What a nanobody needs to bind a four helix bundle protein

The target is a four helix bundle protein from unclassified Chloroflexota, possibly one domain of it: MPFRFEGLEIWHKAREFSAHIYEVTAKFPQHELYGLANQMNRASNAVALLIAEGAGLDTNALFNHRLGLAVGETFEVVSGSFLALDRKYLTAEKQAEIYEWGDELARKINAFRNTLR

The starting binder is a nanobody (VHH), numbered sequentially along its chain: QVQLVESGGRLVQTGGSLRLSCAASGDTFSINLMGWFRQAPGKEREFVAAINFGVDKTYYADSVAGRFTISRDNAKNTVALQMNSLKPEDTAIYYCAAPLLGYSSRGDIYWGQGTQVTVSS

A model of the two together, with the target as the first chain:
């Protein structure tokens, strides 16, 4: 039997987002490996992990709370991309791409949260 | 709660080789990056090598590139640092380090206790 979270579009989208962030941060300078790159990678992983954790909880209210935290982690990644742009670790085009991915993911998570009412 | 345990540090001659190992235990699902730092007497801790599991990429400080190789055994949550062509300036305490990847983490880094490598001239 598949886990409940395997059937959630938002979980699959979060996985794709994290994979993309890892590819972007792999190009950051080596001195950021344990710094900004690490922080963005952690936050991007946390989105998928929070969705999966929430799907295993007893109530829709508990699930919804975890999904709110997942939105927060998505925002952290997008904020980090602005910091990376400021430091010229990525192009404006790449930062805009991350911004749009993050915006879409957060909106999909929040739309799903509305179904838990 | 992750514990990192280094092993393999010892005295070796210049030009020799040594293999360090770092075993991670506990909640290792939150680890996607592991690496090595070193600290020589009177110097600041410096980066040596790391492996990023997410994109399968390795990183090396310029001072060790071509002489050191980092590798991972995925089945055992262990990383190894193969050190070849050792020089007296490689003498240091070598620390294993892994950042914590959790949703509430702010990038906290877990450190091992260190293992002493001494390269005699």
């Amino acid at each position: 039997m598949p886990f409940r979270f395997e059937g959630l579009e938002i979980w699959h989208k979060a996985r794709e987002f994290s994979a993309h962030i890892y590819e972007v941060t792999a190009k950051f300078p080596q001195h950021e490996l344990y710094g900004l790159a690490n922080q963005m990678n952690r936050a991007s992983n946390a989105v998928a992990l929070l969705i999966a954790e929430g799907a295993g909880l007893d109530t829709n209210a508990l699930f919804n709370h975890r999904l709110g935290l997942a939105v927060g982690e998505t925002f952290e990644v997008v904020s980090g991309s602005f910091l990376a742009l400021d430091r010229k670790y990525l192009t404006a085009e790449k930062q805009a791409e991350i911004y749009e991915w993050g915006d879409e993911l957060a909106r999909k998570i929040n739309a799903f949260r509305n179904t838990l009412r | 709660q992750v514990q990192l345990v280094e092993s393999g540090g010892r005295l070796v001659q210049t030009g020799g080789s040594l293999r360090l190992s770092c075993a991670a235990s506990g909640d290792t699902f939150s680890i996607n990056l592991m690496g090595w730092f070193r600290q020589a007497p009177g110097k600041e801790r410096e980066f040596v090598a790391a492996i990023n599991f997410g994109v399968d990429k390795t990183y090396y400080a310029d001072s060790v590139a071509g002489r050191f190789t980092i590798s991972r055994d995925n089945a055992k949550n262990t990383v190894a640092l193969q050190m070849n062509s050792l020089k007296p300036e490689d003498t240091a305490i070598y620390y294993c380090a892994a950042p914590l990847l959790g949703y509430s983490s702010r990038g906290d880094i877990y450190w091992g206790q260190g293992t002493q490598v001494t390269v005699s001239s």

Every structure and binding outcome here comes from prediction, and none has been measured.

Q: Evaluate L101->D in the binder's CDR3: is the variant predicted to bind better, worse or equivalently?

A: Equivalently, so the starting design remains the template, the best design so far. The mutation trades a hydrophobic side chain for a negative one, but neither version can be placed reliably on the target, so there are no contacts to compare.

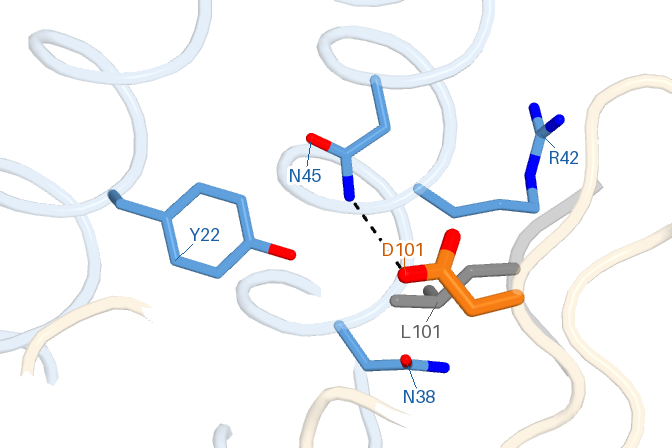
L101->D near target Y22, N38, R42 and N45, with the old side chain in gray, the new one in orange and target residues in blue. Here and below, any dashes link polar atoms that lie close in one sampled model; a bond that most other predictions lack is treated as absent in the text.

Q: Choose one label for the predicted effect of I109->L in CDR3: beneficial, detrimental or neutral.

A: Detrimental, and the template keeps I109. Leucine is as large as isoleucine and similarly hydrophobic, but branches one carbon farther from the backbone. Shape may matter here, though neither version docks clearly enough to show how.

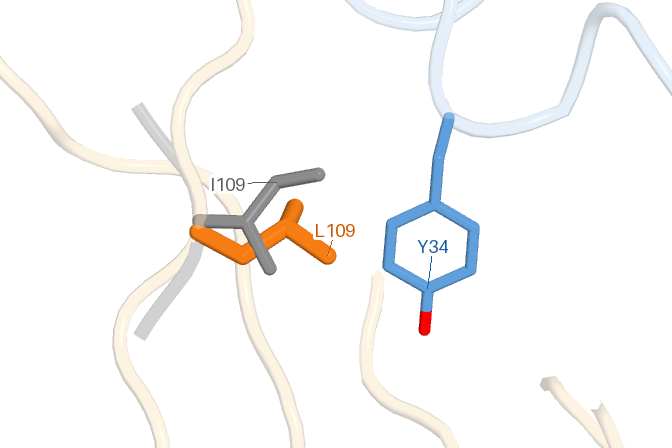
I109->L, shown with target Y34.

Q: Is this binder predicted to improve with A97->M, at the base of CDR3?

A: It appears not; predicted binding worsens, and A97 stays. Methionine needs much more room than alanine and might crowd the foot of the loop. That is a guess from chemistry, since the binder's placement is uncertain with either residue.

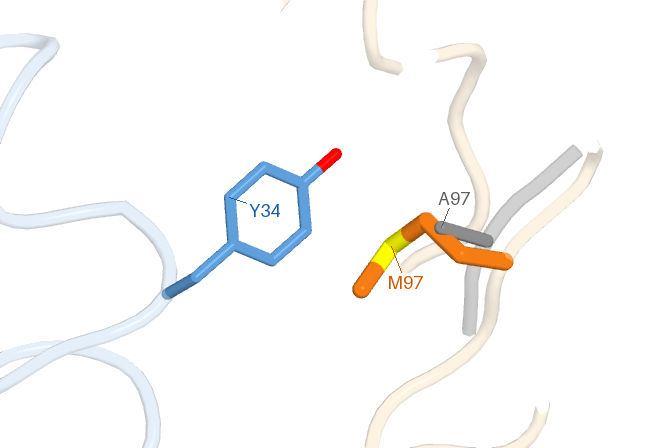
A97->M, shown with target Y34.

Q: Evaluate S105->W in CDR3: is a better, worse or equivalent binder expected?

A: A worse binder, so the mutation is dropped. A small polar side chain gives way to the largest aromatic one, which the loop may struggle to accommodate. Neither model supplies dependable contacts to explain the result.

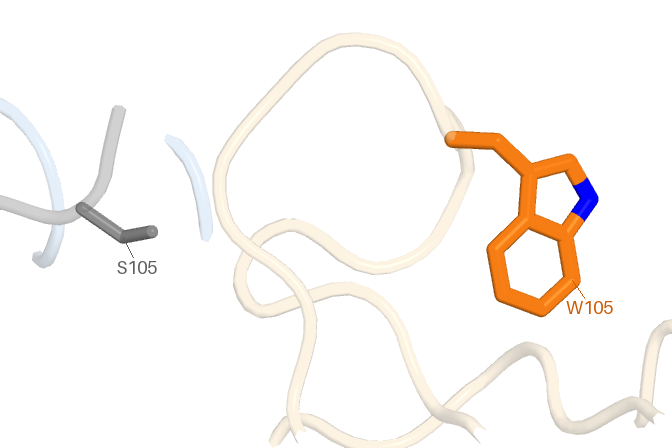
S105->W, with the old binder laid onto the new pose and no target residue near enough to draw.

Q: Is A98->R in CDR3 predicted to be beneficial, detrimental or neutral?

A: Detrimental, and A98 is retained. Arginine brings length and positive charge to the start of the loop. Either could be unwelcome, but the docking is too uncertain before and after to tell.

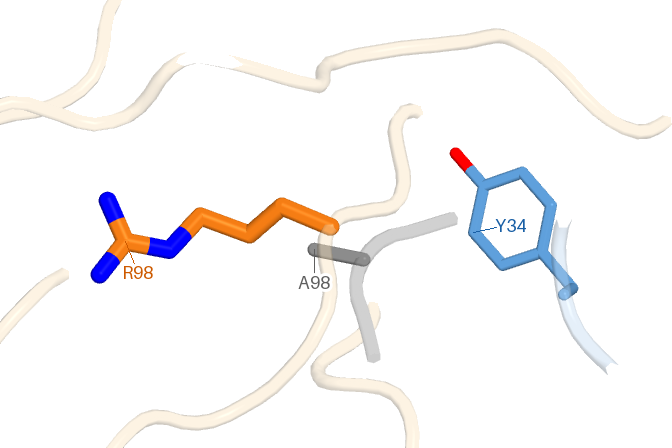
A98->R, shown with target Y34.

Q: Does V55->F in CDR2 improve this binder's predicted binding?

A: It appears not; essentially nothing changes, and the template keeps V55. The position remains hydrophobic while gaining an aromatic ring, and the binder still lacks a well-defined place on the target.

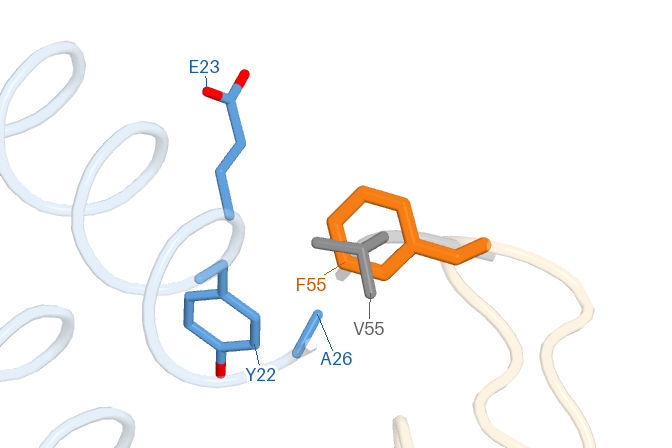
V55->F, shown with target Y22, E23 and A26.

Q: Evaluate Y59->I in CDR2: better, worse or equivalent in the predictions?

A: Worse, so Y59 stays. Isoleucine is hydrophobic but has neither tyrosine's flat ring nor its hydrogen-bonding hydroxyl. With both complexes poorly defined, the decline cannot be traced to a particular contact.

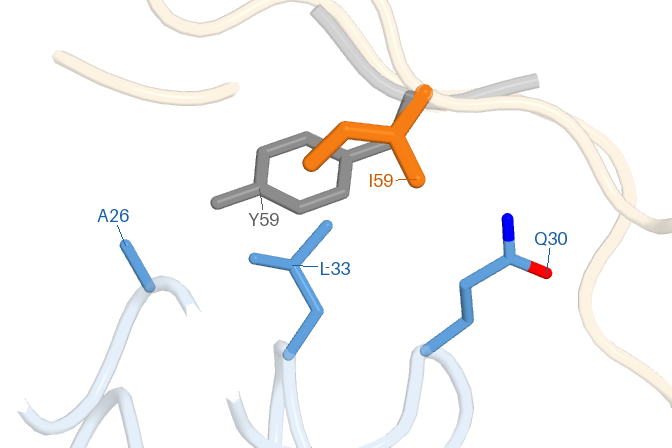
Y59->I, shown with target A26, Q30 and L33.

Q: Choose a label for the modelled effect of P99->D in CDR3: beneficial, detrimental or neutral.

A: Detrimental, and the template is unchanged. Proline restricts the backbone, whereas aspartate allows more movement and adds a negative charge. Neither version yields a trustworthy interface, so the contacts offer no explanation.

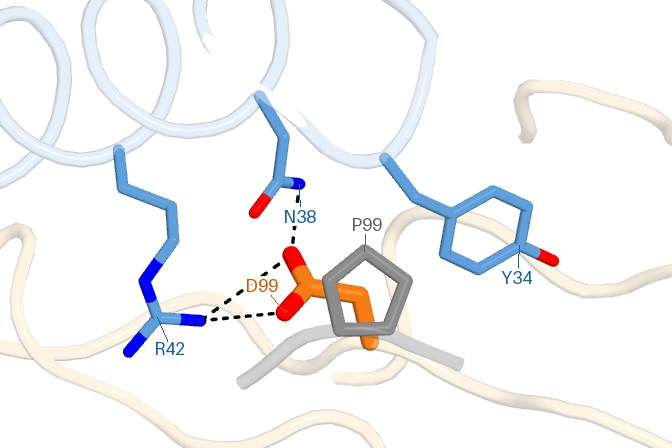
P99->D, shown with target Y34, N38 and R42.

Q: Is this binder expected to improve with P99->R, at the same position?

A: It appears not; predicted binding worsens, the placement stays uncertain and P99 is kept. Since both charges fare worse, the sign of the charge is unlikely to be the issue. The position may need proline's rigidity or its nonpolar ring.

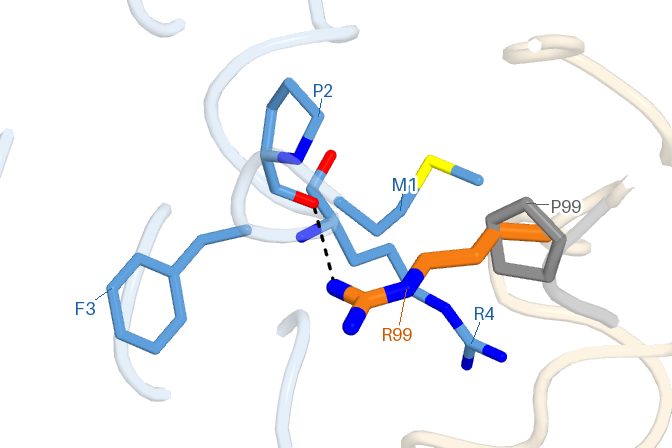
P99->R, with the old binder laid onto the new pose and target M1, P2, F3 and R4 drawn.

Q: Evaluate N32->Y in CDR1: is the variant predicted to bind better, worse or equivalently?

A: Better, and it becomes the template. With N32 the binder has no reliable placement, but now a defined interface appears. Binder Y32 rests against target Y22 and N41 and hydrogen bonds to target N38 and N41. Tyrosine probably suits this helical patch because it offers both a broad ring for packing and a polar tip for the asparagine amides.

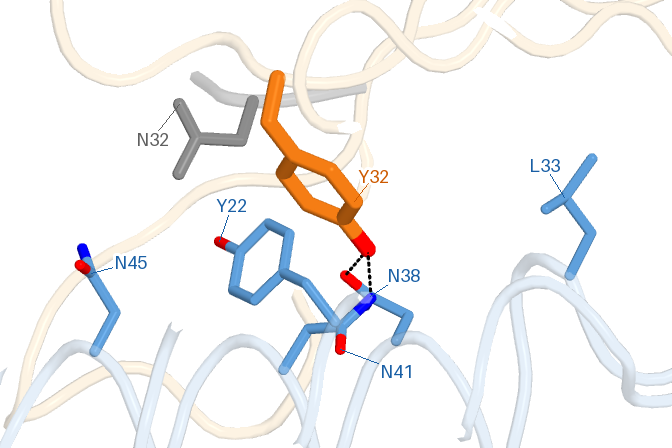
N32->Y, shown with target Y22, L33, N38, N41 and N45.

Q: On the template carrying Y32, is S105->W in CDR3 predicted to be beneficial, detrimental or neutral?

A: Strongly detrimental, so S105 stays. In the template, its backbone hydrogen bonds to target R42, while with tryptophan the whole binder loses its defined position. Tryptophan has the same backbone groups, so its bulk may be disturbing the loop's shape or approach. That would also fit the earlier decline with this mutation.

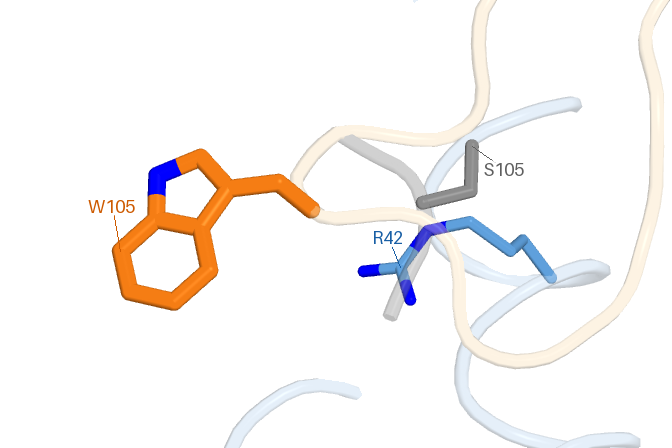
S105->W, shown with target R42.

Q: Does Y103->L in CDR3 improve this binder in the predictions?

A: It appears so, and L103 joins Y32 in the template. Binder Y103 lies against target A46, L49, L50 and E53, and hydrogen bonds to E53. Leucine gives up E53 entirely but keeps the three nonpolar partners. A compact aliphatic side chain seems to fit this patch better, and the lost hydrogen bond may be worth little, since such bonds compete with water.

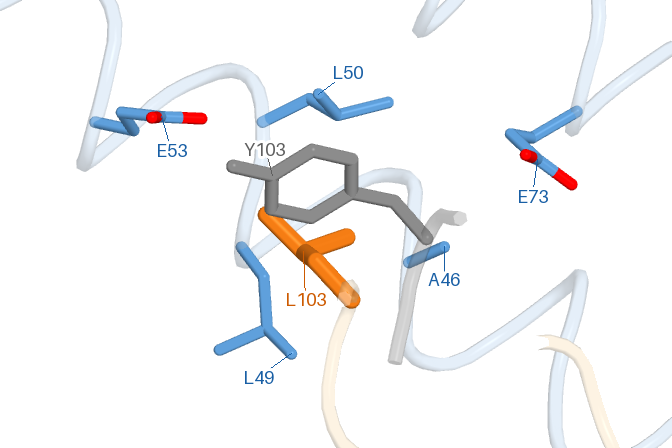
Y103->L, shown with target A46, L49, L50, E53 and E73.

Q: Evaluate S30->G in CDR1: is a better, worse or equivalent binder expected?

A: An equivalent binder, so the template keeps S30. Neither serine nor glycine touches the target consistently, which probably explains why removing the side chain matters so little.

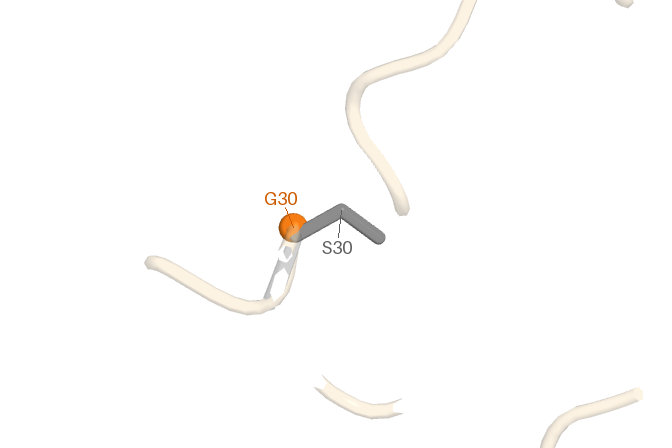
S30->G, with no target residue near enough to draw.

Q: Choose one label for the predicted effect of G54->V in CDR2: beneficial, detrimental or neutral.

A: Beneficial, and V54 is carried forward with Y32 and L103. Glycine has no lasting contact with the target, whereas valine reaches target Y22, the aromatic residue that binder Y32 also touches. Elsewhere, binder R106 gains salt bridges to target E73 and E76, while binder L101 loses contact with target N45. The gain may come from the new hydrophobic packing, from a shift that pairs those charges, or from both.

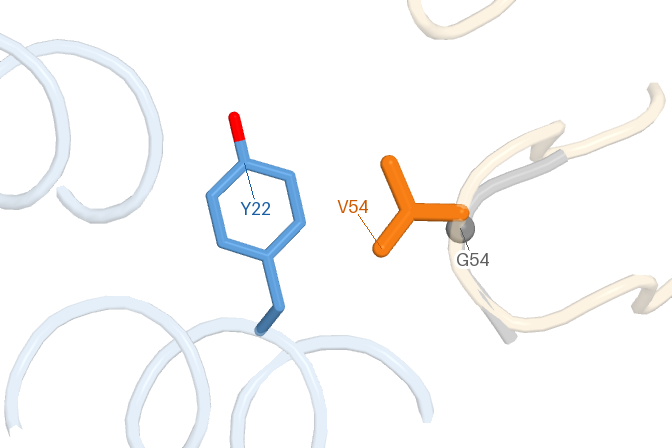
G54->V, shown with target Y22.

Q: Is this binder predicted to improve with G35->N in CDR1?

A: It appears not; predicted binding worsens sharply, and G35 stays. The glycine backbone hydrogen bonds to Y34 in a loop of the target, while the asparagine variant no longer docks convincingly. Having no side chain may be what lets glycine bring the backbone so close to that tyrosine.

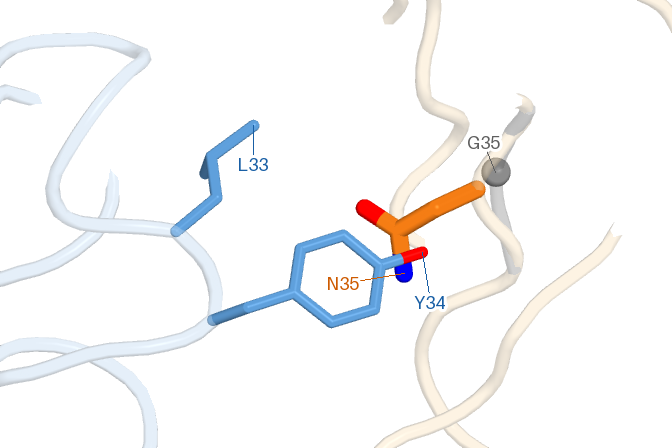
G35->N, with the variant laid onto the earlier design's pose and target L33 and Y34 drawn.

Q: Evaluate G102->T in CDR3: better, worse or equivalent in the predictions?

A: Equivalent, and the template retains G102. Neither residue makes a persistent contact with the target. The variant loses the hydrogen bond between the backbone of binder R106 and target Q39, which suggests that this bond alone is not essential.

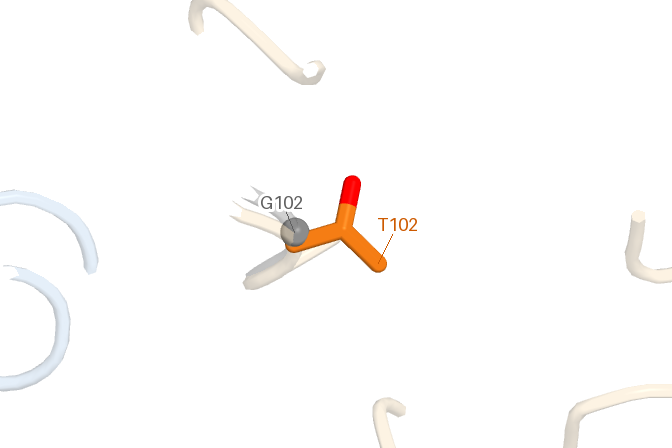
G102->T, with no target residue near enough to draw.

Q: Is G35->S in CDR1 predicted to be beneficial, detrimental or neutral?

A: Strongly detrimental, so G35 is kept. In place of glycine's backbone bond, serine hydrogen bonds to target Y34 and sits against it. However, binder A97 loses its packing with that tyrosine. Binder R106 also loses its backbone bond to target Q39 and no longer lies near the similarly charged target R42. Taken with the asparagine result, this suggests that even a small side chain upsets the fit around target Y34, whatever contacts it makes itself.

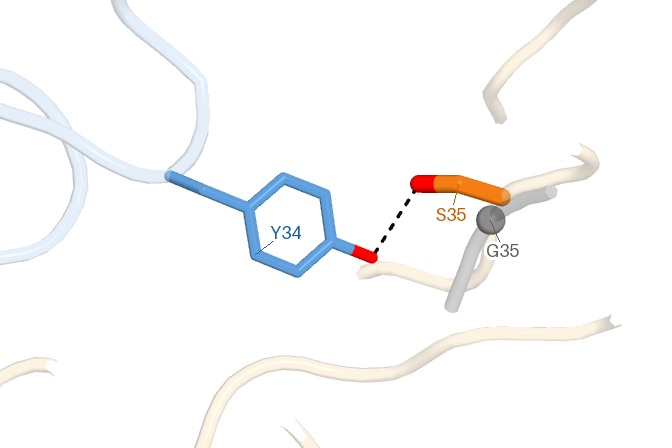
G35->S, shown with target Y34.

Q: On the template carrying Y32, V54 and L103, does Y59->I in CDR2 improve predicted binding?

A: It appears not; predicted binding is far worse, and Y59 stays. The tyrosine hydrogen bonds to the backbone of target A26 and lies against target Q30 and L33. With isoleucine, the binder's placement becomes unreliable. This mutation also hurts the starting design, so the position likely needs tyrosine's ring, its hydroxyl or both.

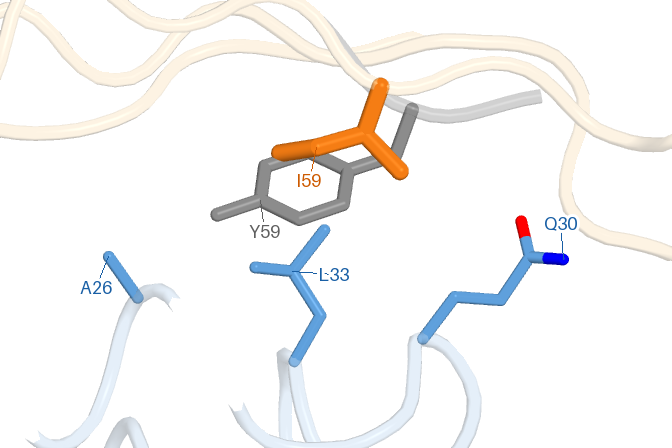
Y59->I, shown with target A26, Q30 and L33.

The best design overall carries N32->Y, G54->V and Y103->L. It is predicted to bind far better than the starting design, with moderate confidence in its modelled interface.

Its sequence is: QVQLVESGGRLVQTGGSLRLSCAASGDTFSIYLMGWFRQAPGKEREFVAAINFVVDKTYYADSVAGRFTISRDNAKNTVALQMNSLKPEDTAIYYCAAPLLGLSSRGDIYWGQGTQVTVSS

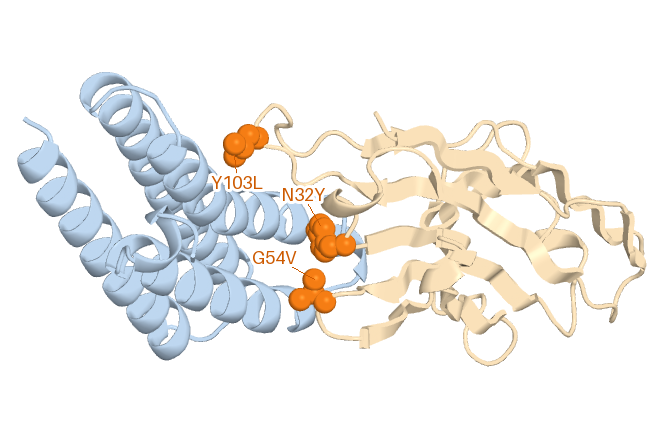
The whole final complex, with the target in pale blue, the binder in pale orange and the side chains that differ from the start as orange spheres.

Against this target, the predictions favor side chains that match three helical patches. At binder position 32, they favor a tyrosine that packs with target Y22 and hydrogen bonds to target N38 and N41, supported by a small hydrophobic residue such as valine at 54. At binder position 59, they favor a tyrosine that bonds to the backbone of target A26 and covers target Q30 and L33. At binder position 103, they prefer leucine to tyrosine against target A46, L49 and L50.

The predictions also favor a close fit around the target's loop residue Y34. Binder G35 and A97 meet it through their backbones, and binder L33, F37, A97, P99 and I109 surround it with nonpolar surface. Farther along CDR3, binder R106 pairs with target E73 and E76 despite lying near target R42, though no variant tests that arginine directly.

The changes to avoid, by these predictions, are above all a side chain at binder position 35, isoleucine at 59 and tryptophan at 105. Long side chains at 97 or 98, charge in place of P99 and leucine at 109 are also disfavored, on weaker evidence from uncertain complexes. Binder positions 30 and 102, which make no lasting contact with the target, appear to tolerate small changes.